Client: My target is a DUF2087 domain-containing protein from Lacticaseibacillus, possibly a single domain of it, with this sequence: MTDLHDLLFDSSKHNTLTATQQALLAAFARGDSDAQIAAATAVTPSTVRHQRYTFRQKAAQAELYLAQYHAAFGEGAQRLALPLAAQSLGITNADYEKELKRDVDYTAAPTLAHWPRQEKRRVCLIARMVQGFEPDVHYSRLAVQAKLRRWSPDDATLTRYLIDYGFLARTPDGRDYWRIF

My starting design is a 68-residue minibinder: MSLLEELLRSMEEFVRRHPEARRAYEFYRAALLRAARRPRATPETLEAYAEQFFRVARINVRRHRRRQ

Folding the sequences together gives this model.
């Protein structure tokens, strides 16, 4: 019940459920009959049955939309997840997109001294680097080094940034690294 | 109390004191729960998710204080 309540009454702007819809979904979850629900909401049982159908259609549409989105954007779907993780650090999607559009080849930089000094911009760059890692796949220290040396010979500093900003996790002994989102 | 329950409680206590870390909590809680369901989950890997939450959460706290 706690999980259902939290879902129905989520305070985010993405929760578009009306109070009526919240009440209907709660009643459906309790197992109330169509007649009980109709009486409680001052509608006919036929109206309640239609609302069950409508919710089922919305669920099917949402599943299809997510599949369409992932098929069209592949790595882009992961990029959107990265902006959400970066948002917990105070970075907007606009910040991330702006950094991706900059006409600068950071992979040719000989040291990190040529990289942006602004924390927000550096985090956007390392969020791009993490896309070179598969989610939930574990890498050795050498594998991480190889992936990061494309961006800078100072892969140790890049690894520290990826860890410190929460894009990679590692074992304390430094033998095992993985992307956590 | 299991390790998972201990980690989640610790993270939630932090968010109670620092509401600005709630979005990070929701993200890392979901990641931690997914990791815990894997057959190869170890205490070390679960602890790593909580540690990463605290790293990000401290950044949220620092940035919040700057806006004050």
């Amino acid at each position: 019940m706690t999980d259902l309540h939290d879902l129905l009454f989520d305070s985010s702007k993405h929760n578009t459920l009306t109070a009526t819809q919240q009440a209907l979904l709660a009643a459906f979850a309790r197992g109330d009959s169509d007649a009980q629900i109709a009486a409680a909401t001052a509608v006919t049982p036929s109206t309640v049955r239609h609302q069950r159908y409508t919710f089922r259609q919305k669920a099917a549409q949402a599943e299809l939309y997510l599949a369409q989105y992932h098929a069209a954007f592949g790595e882009g779907a992961q990029r959107l997840a990265l902006p959400l993780a970066a948002q917990s650090l105070g970075i907007t999607n606009a910040d991330y997109e702006k950094e991706l559009k900059r006409d600068v080849d950071y992979t040719a930089a000989p040291t990190l001294a040529h990289w942006p000094r602004q924390e927000k911009r550096r985090v956007c760059l390392i969020a791009r680097m993490v896309q070179g890692f598969e989610p939930d796949v574990h890498y050795s220290r050498l594998a991480v080094q190889a992936k990061l040396r494309r961006w800078s010979p100072d892969d140790a500093t890049l690894t520290r940034y990826l860890i410190d900003y929460g894009f990679l996790a590692r074992t304390p002994d430094g033998r095992d690294y993985w992307r956590i989102f | 109390m299991s390790l998972l329950e201990e980690l989640l409680r610790s993270m939630e206590e932090f968010v109670r004191r620092h509401p600005e870390a709630r979005r990070a909590y929701e993200f890392y809680r979901a990641a931690l729960l997914r990791a815990a369901r894997r057959p190869r989950a170890t205490p070390e890997t679960l602890e790593a998710y909580a540690e990463q939450f605290f790293r990000v959460a401290r950044i949220n706290v620092r940035r919040h204080r700057r806006r004050q």

How does it sit?

Consultant: All structures and binding effects here are computed, not measured. The binder's third helix runs from the target's Thr171, Pro172 and Trp178, past Ile163 and Asp164, to Ser88 and Leu89. Its second helix lies against the target's Ile180 and Phe181. Salt bridges join binder Arg38, Arg55 and Arg62 to target Asp136, Asp164 and Glu119, respectively. This design is our initial parent sequence, meaning the best so far, on which each candidate is built and against which it is judged.

Client: What does Ala31Gly do?

Consultant: It underperforms in silico. Ala31, in the binder's second helix, only grazes the target's Ile180, yet with glycine there is no reliable pose. So little contact hardly explains that, though glycine's flexibility may destabilize the helix.

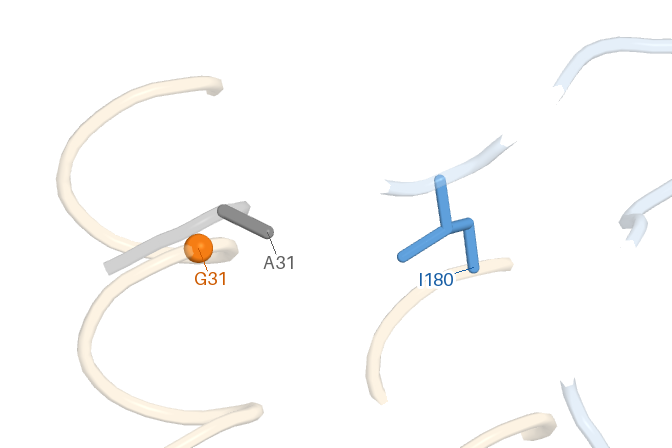
Ala31Gly beside target Ile180, with the old side chain in gray, the new in orange and target residues in blue. The close-ups each come from a single predicted structure, whose polar contacts are dashed; the discussion ignores those that don't recur across predictions.

Client: And Tyr28Asn, in the same helix?

Consultant: The modelled interaction gets weaker. Tyr28 rests against the target's Ile180 and hydrogen-bonds to the backbone of Gly166, while the asparagine candidate has no dependable placement. Asparagine can form hydrogen bonds too, but probably lacks the reach and broad surface to do both jobs.

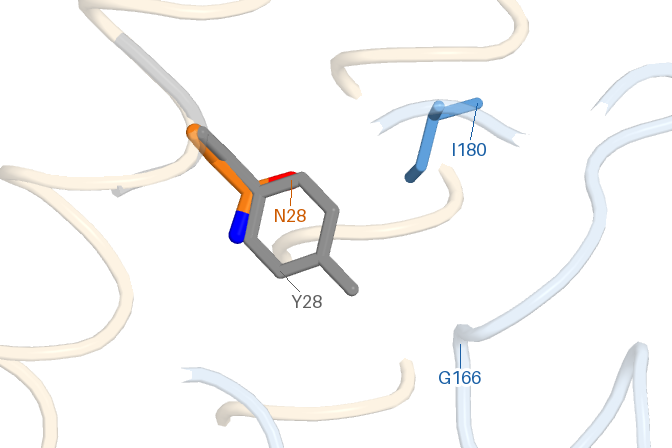
Tyr28Asn overlaid on the parent's pose, with target Gly166 and Ile180.

Client: How does Val56Met fare?

Consultant: This swap loses to the parent sequence in silico. Val56, in the third helix, makes a hydrophobic contact with the target's Leu89. With methionine, the prediction cannot settle on a pose. Both side chains are nonpolar, so the longer one may simply be a poorer fit.

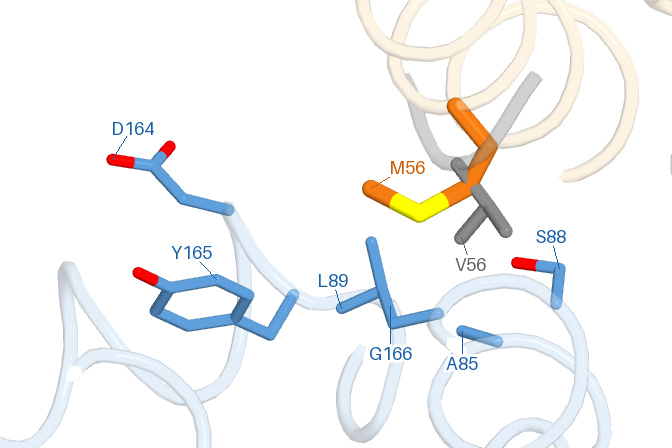
Val56Met among target residues including Ser88, Leu89 and Tyr165.

Client: What about Tyr49Phe?

Consultant: The predicted interaction weakens. Tyr49, also in the third helix, hydrogen-bonds to the target's Trp178 and lies against both it and Ile180. Phenylalanine keeps the ring but drops the hydroxyl, and the complex becomes uncertain. A large ring without a polar group may suit this spot poorly.

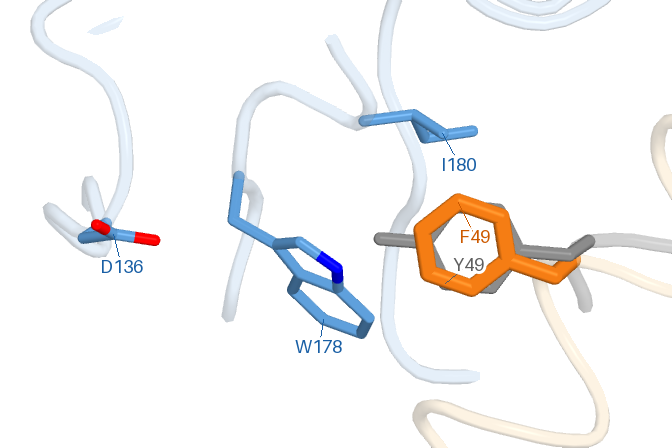
Tyr49Phe with target Asp136, Trp178 and Ile180.

Client: What happens with Gln52Arg?

Consultant: In silico, it underperforms. Gln52 sits midway along the third helix, hydrogen-bonding to the backbone of the target's Ile163 and Leu168 and touching Ala169 and Ile180. No convincing pose emerges with arginine. Glutamine's amide both donates and accepts hydrogen bonds, whereas arginine is longer, charged and only a donor, which may be the mismatch.

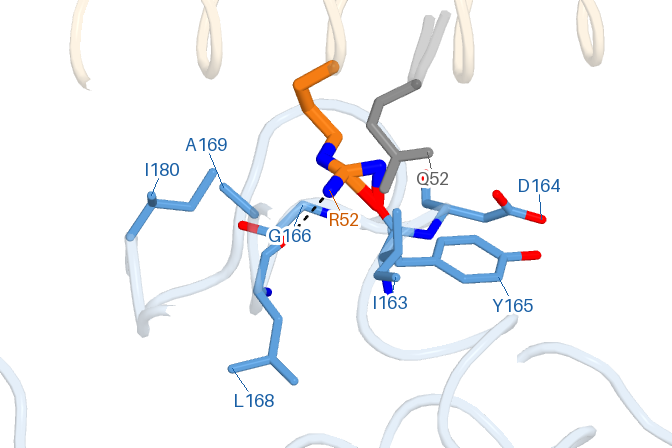
Gln52Arg near target Ile163, Leu168, Ala169 and Ile180.

Client: And Gln52Phe at the same position?

Consultant: Again the modelled interaction is weaker, and the binder's placement is unresolved. A phenyl ring cannot replace glutamine's hydrogen bonds to the target backbone. Together, these swaps suggest a site that needs a modest size and the right polar groups.

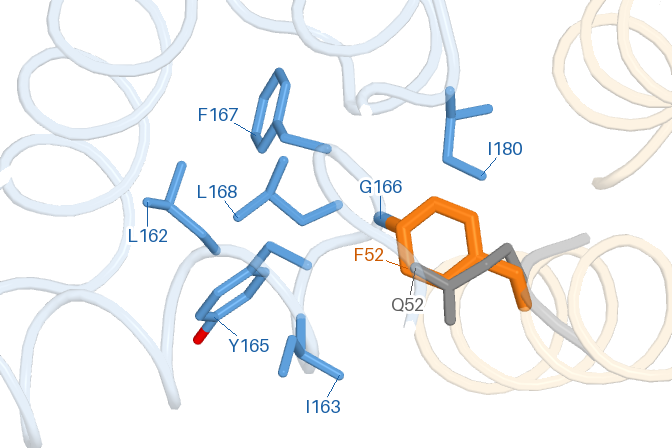
Gln52Phe near target Ile163, Gly166, Leu168 and Ile180.

Client: How about Arg34Thr?

Consultant: It falls behind the parent sequence in silico. Arg34, in the second helix, merely brushes the target's Ile180, but the threonine candidate has no trustworthy pose. The contacts leave this unexplained; threonine's lower helix propensity is one possibility.

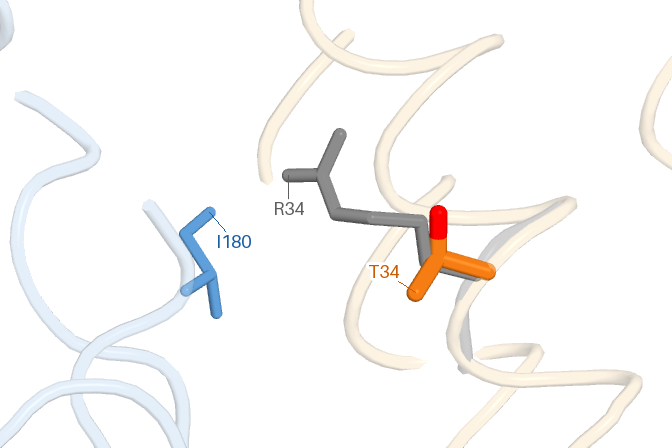
Arg34Thr overlaid on the parent's pose, beside target Ile180.

Client: What does Tyr49Val give?

Consultant: The modelled interaction gets stronger, and this candidate becomes the parent sequence. Valine gives up tyrosine's hydrogen bond and packing, only skimming the target's Trp178. Elsewhere, binder Arg23 gains a hydrogen bond to the backbone of target Gln87, Phe27 meets that same glutamine, and Ala31 settles against target Phe181. Binder Arg63 also no longer sits close to the like-charged target Lys120. The smaller side chain may let the binder reseat, a freedom phenylalanine would not offer.

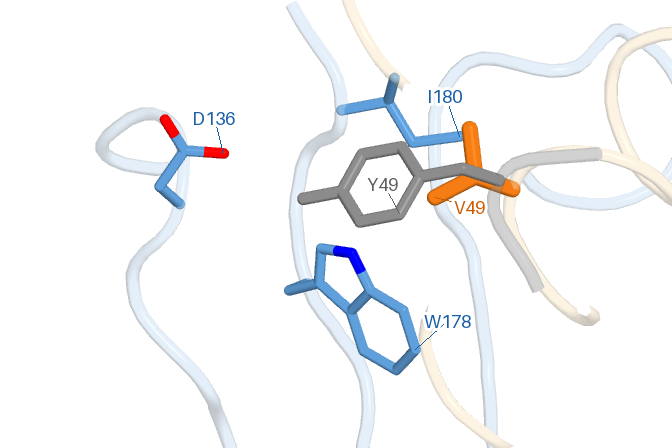
Tyr49Val with target Asp136, Trp178 and Ile180.

Client: With Val49 in place, what does Ala24Arg do?

Consultant: The candidate underperforms in silico. Ala24, in the second helix, scarcely touches the target's Ser88, while arginine reaches Leu89. Binder Ile59 trades target Tyr165 for Asp164, Val56 loses Leu89, and Arg55 loses its salt bridge to Asp164. The new contact seems to come at the price of disturbing the third helix.

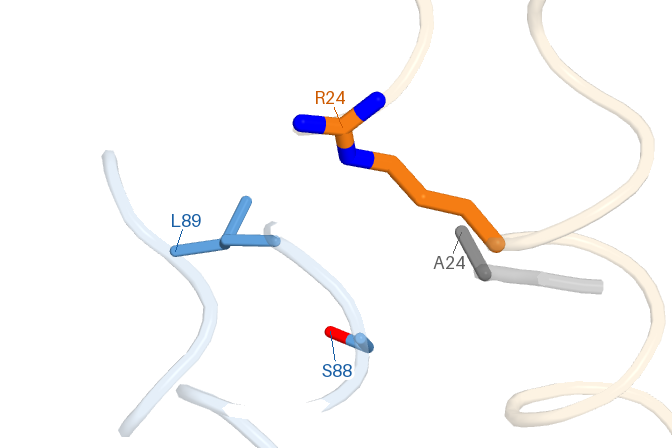
Ala24Arg beside target Ser88 and Leu89.

Client: And Arg38Val?

Consultant: The modelled interaction gets much weaker. In the parent sequence, Arg38 extends from a binder loop to lie against the target's Asp136. With valine, no pose is well supported. A short, nonpolar side chain presumably offers neither the reach nor the positive charge that suits an aspartate.

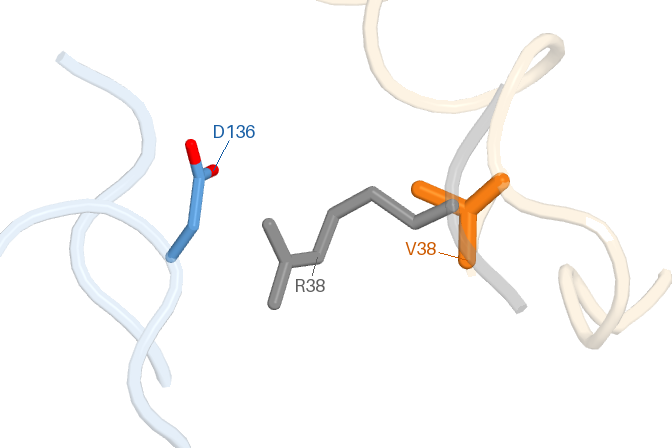
Arg38Val overlaid on the parent's pose, with target Asp136.

Client: How does Thr45Lys compare?

Consultant: It underperforms by a wide margin in silico. Thr45, early in the third helix, nestles against the target's Trp178, and lysine leaves the docking in doubt. A long, charged side chain may be hard to accommodate so close to that ring.

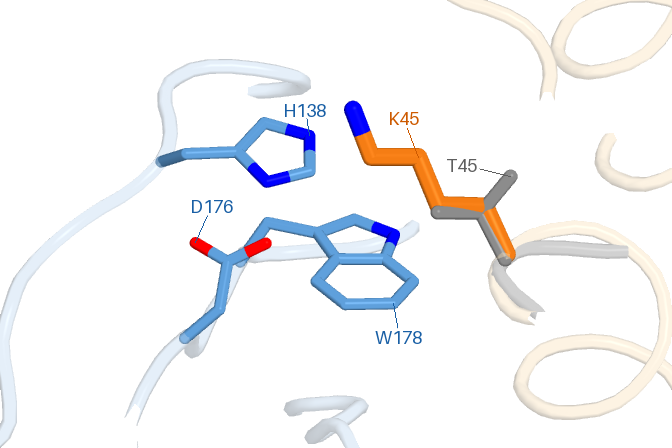
Thr45Lys overlaid on the parent's pose, with target His138, Asp176 and Trp178.

Client: What about Arg55Lys?

Consultant: Predicted binding weakens sharply. Arg55, in the third helix, forms a salt bridge with the target's Asp164 and lies along it and Ile163. Lysine keeps the charge, yet yields no credible pose. Arginine's flat guanidinium group, with its wider hydrogen bonding and packing surface, likely matters beyond charge alone.

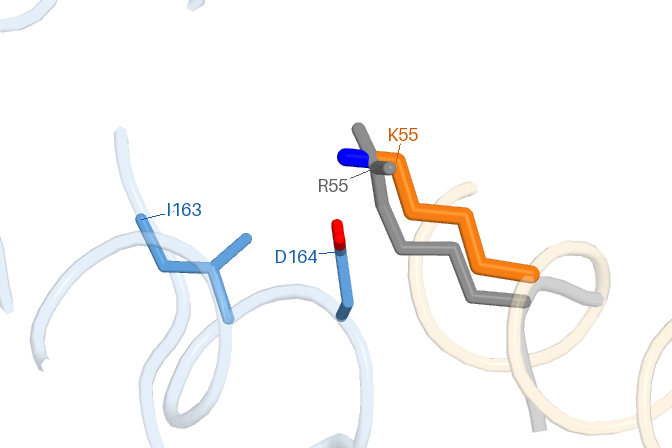
Arg55Lys with target Ile163 and Asp164.

Client: And Phe27Leu?

Consultant: This one outperforms the parent sequence by a large margin in silico and replaces it. In the previous parent, Phe27 of the second helix touches the target's Leu84, Gln87, Ser88 and Phe181; leucine keeps Ser88 and Phe181. Binder Arg23 shifts its hydrogen bond from the backbone of Gln87 to the side chain, and Arg34 loses one to the backbone of target Ile180. These contacts don't readily explain so large a gain, though leucine may fit more comfortably while staying hydrophobic.

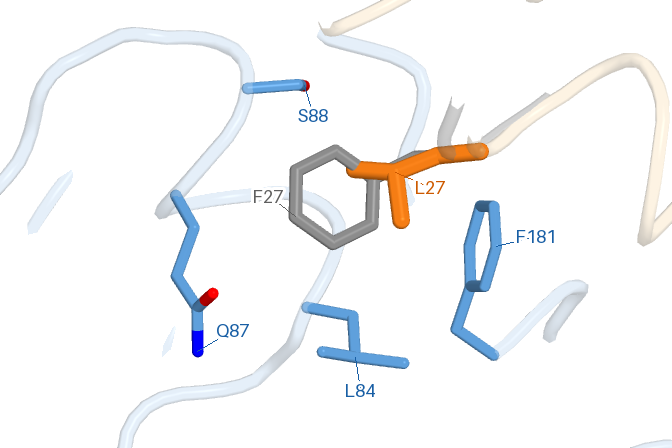
Phe27Leu among target Leu84, Gln87, Ser88 and Phe181.

Client: Now that the parent has Leu27 and Val49, what does Val49His do?

Consultant: It makes the modelled interaction stronger, so His49 is carried forward with Leu27. Where valine barely reaches the target's Trp178, histidine hydrogen-bonds to it and presses against both it and Ile180. That restores tyrosine's kind of contact with a smaller ring. Across the variants here, limited bulk seems helpful and a polar group adds to it, although histidine is only seen alongside Leu27.

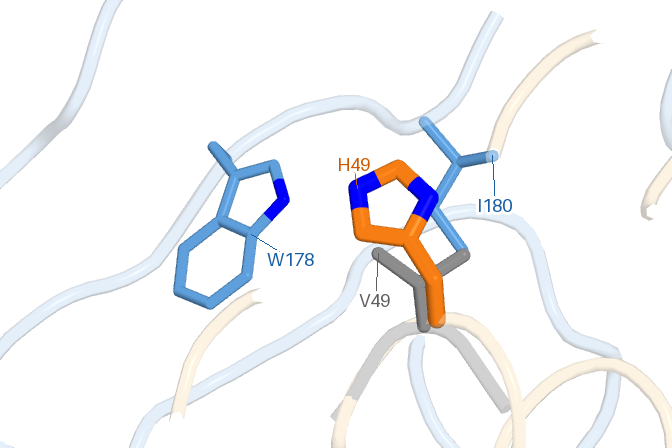
Val49His with target Trp178 and Ile180.

Client: How does Glu44Ser fare?

Consultant: It is about level in silico, so the parent sequence stays. Glu44, near the start of the third helix, rests on the target's Thr171 and Pro172, which serine only grazes. That packing apparently contributes little.

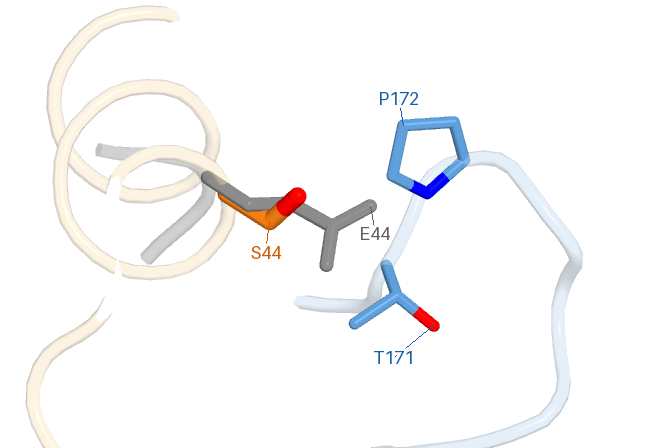
Glu44Ser beside target Thr171 and Pro172.

Client: And Glu44Gln?

Consultant: The modelled interaction is essentially unchanged, and Glu44 stays. Glutamine keeps contact with the target's Pro172 but not Thr171. Considering serine as well, neither negative charge nor length seems important here.

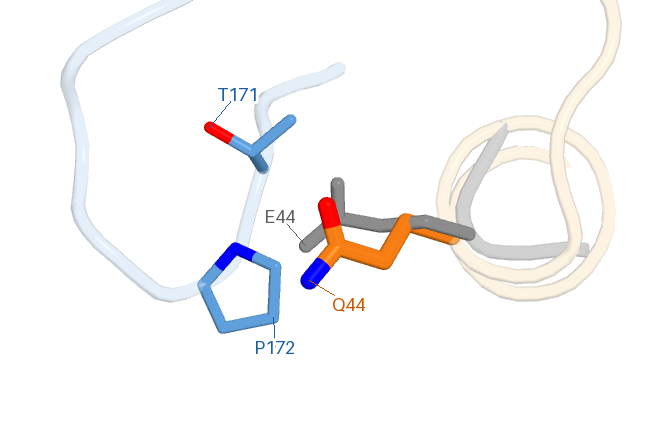
Glu44Gln beside target Thr171 and Pro172.

Client: What does Arg40Asn do?

Consultant: The candidate roughly ties with the parent sequence in silico and is not carried forward. Arg40, in the binder's loop, leans on the target's His138, while asparagine hydrogen-bonds to it. One modest contact may simply substitute for another.

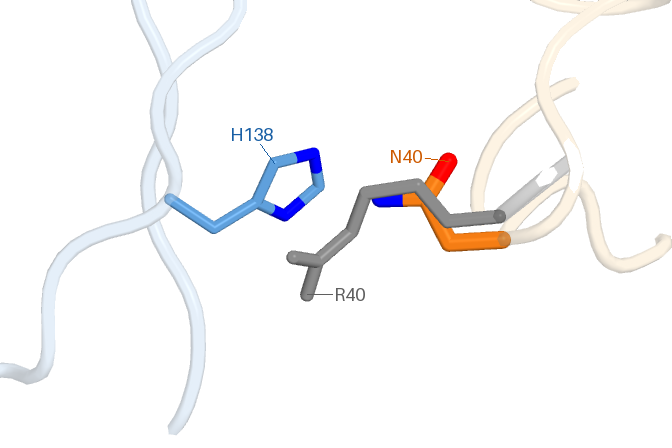
Arg40Asn beside target His138.

Client: Which design comes out best overall?

Consultant: The one with Phe27Leu + Tyr49His relative to the start. It far outperforms the starting design in silico, and its predicted interface is confident, though real binding remains unknown. Its sequence is: MSLLEELLRSMEEFVRRHPEARRAYELYRAALLRAARRPRATPETLEAHAEQFFRVARINVRRHRRRQ

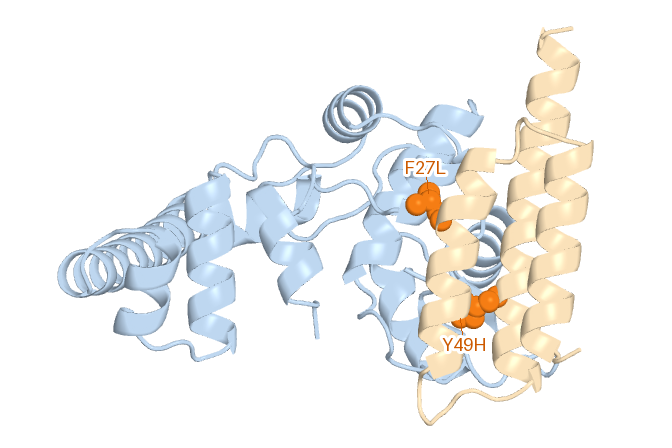
The whole final complex, with the target in pale blue, the binder in pale orange and the side chains of Phe27Leu + Tyr49His as orange spheres.

Client: So what does this target want from a binder?

Consultant: The predictions favor closely fitted side chains around the target's Trp178, Ile180 and Phe181. On the binder, that means leucine at 27 against Phe181 and the Gln87–Ser88 stretch, a compact threonine at 45, and histidine at 49, which both packs and hydrogen-bonds. Val56 supplies a small hydrophobic partner for the target's Leu89.

They also favor specific polar partners: binder Tyr28 and Gln52 for the target's backbone at Gly166, Ile163 and Leu168, and arginines at 38 and 55 for its Asp136 and Asp164. Binder positions 40 and 44 tolerate the polar replacements tried.

The predictions argue against longer or bulkier side chains at binder positions 24, 45, 52 and 56, phenylalanine at 27 or 49, and lysine in place of Arg55. They also favor leaving Ala31 and Arg34 alone, despite their light contacts. Above all, they favor fit over sheer contact, since a smaller side chain can strengthen the modelled interaction while touching less of the target.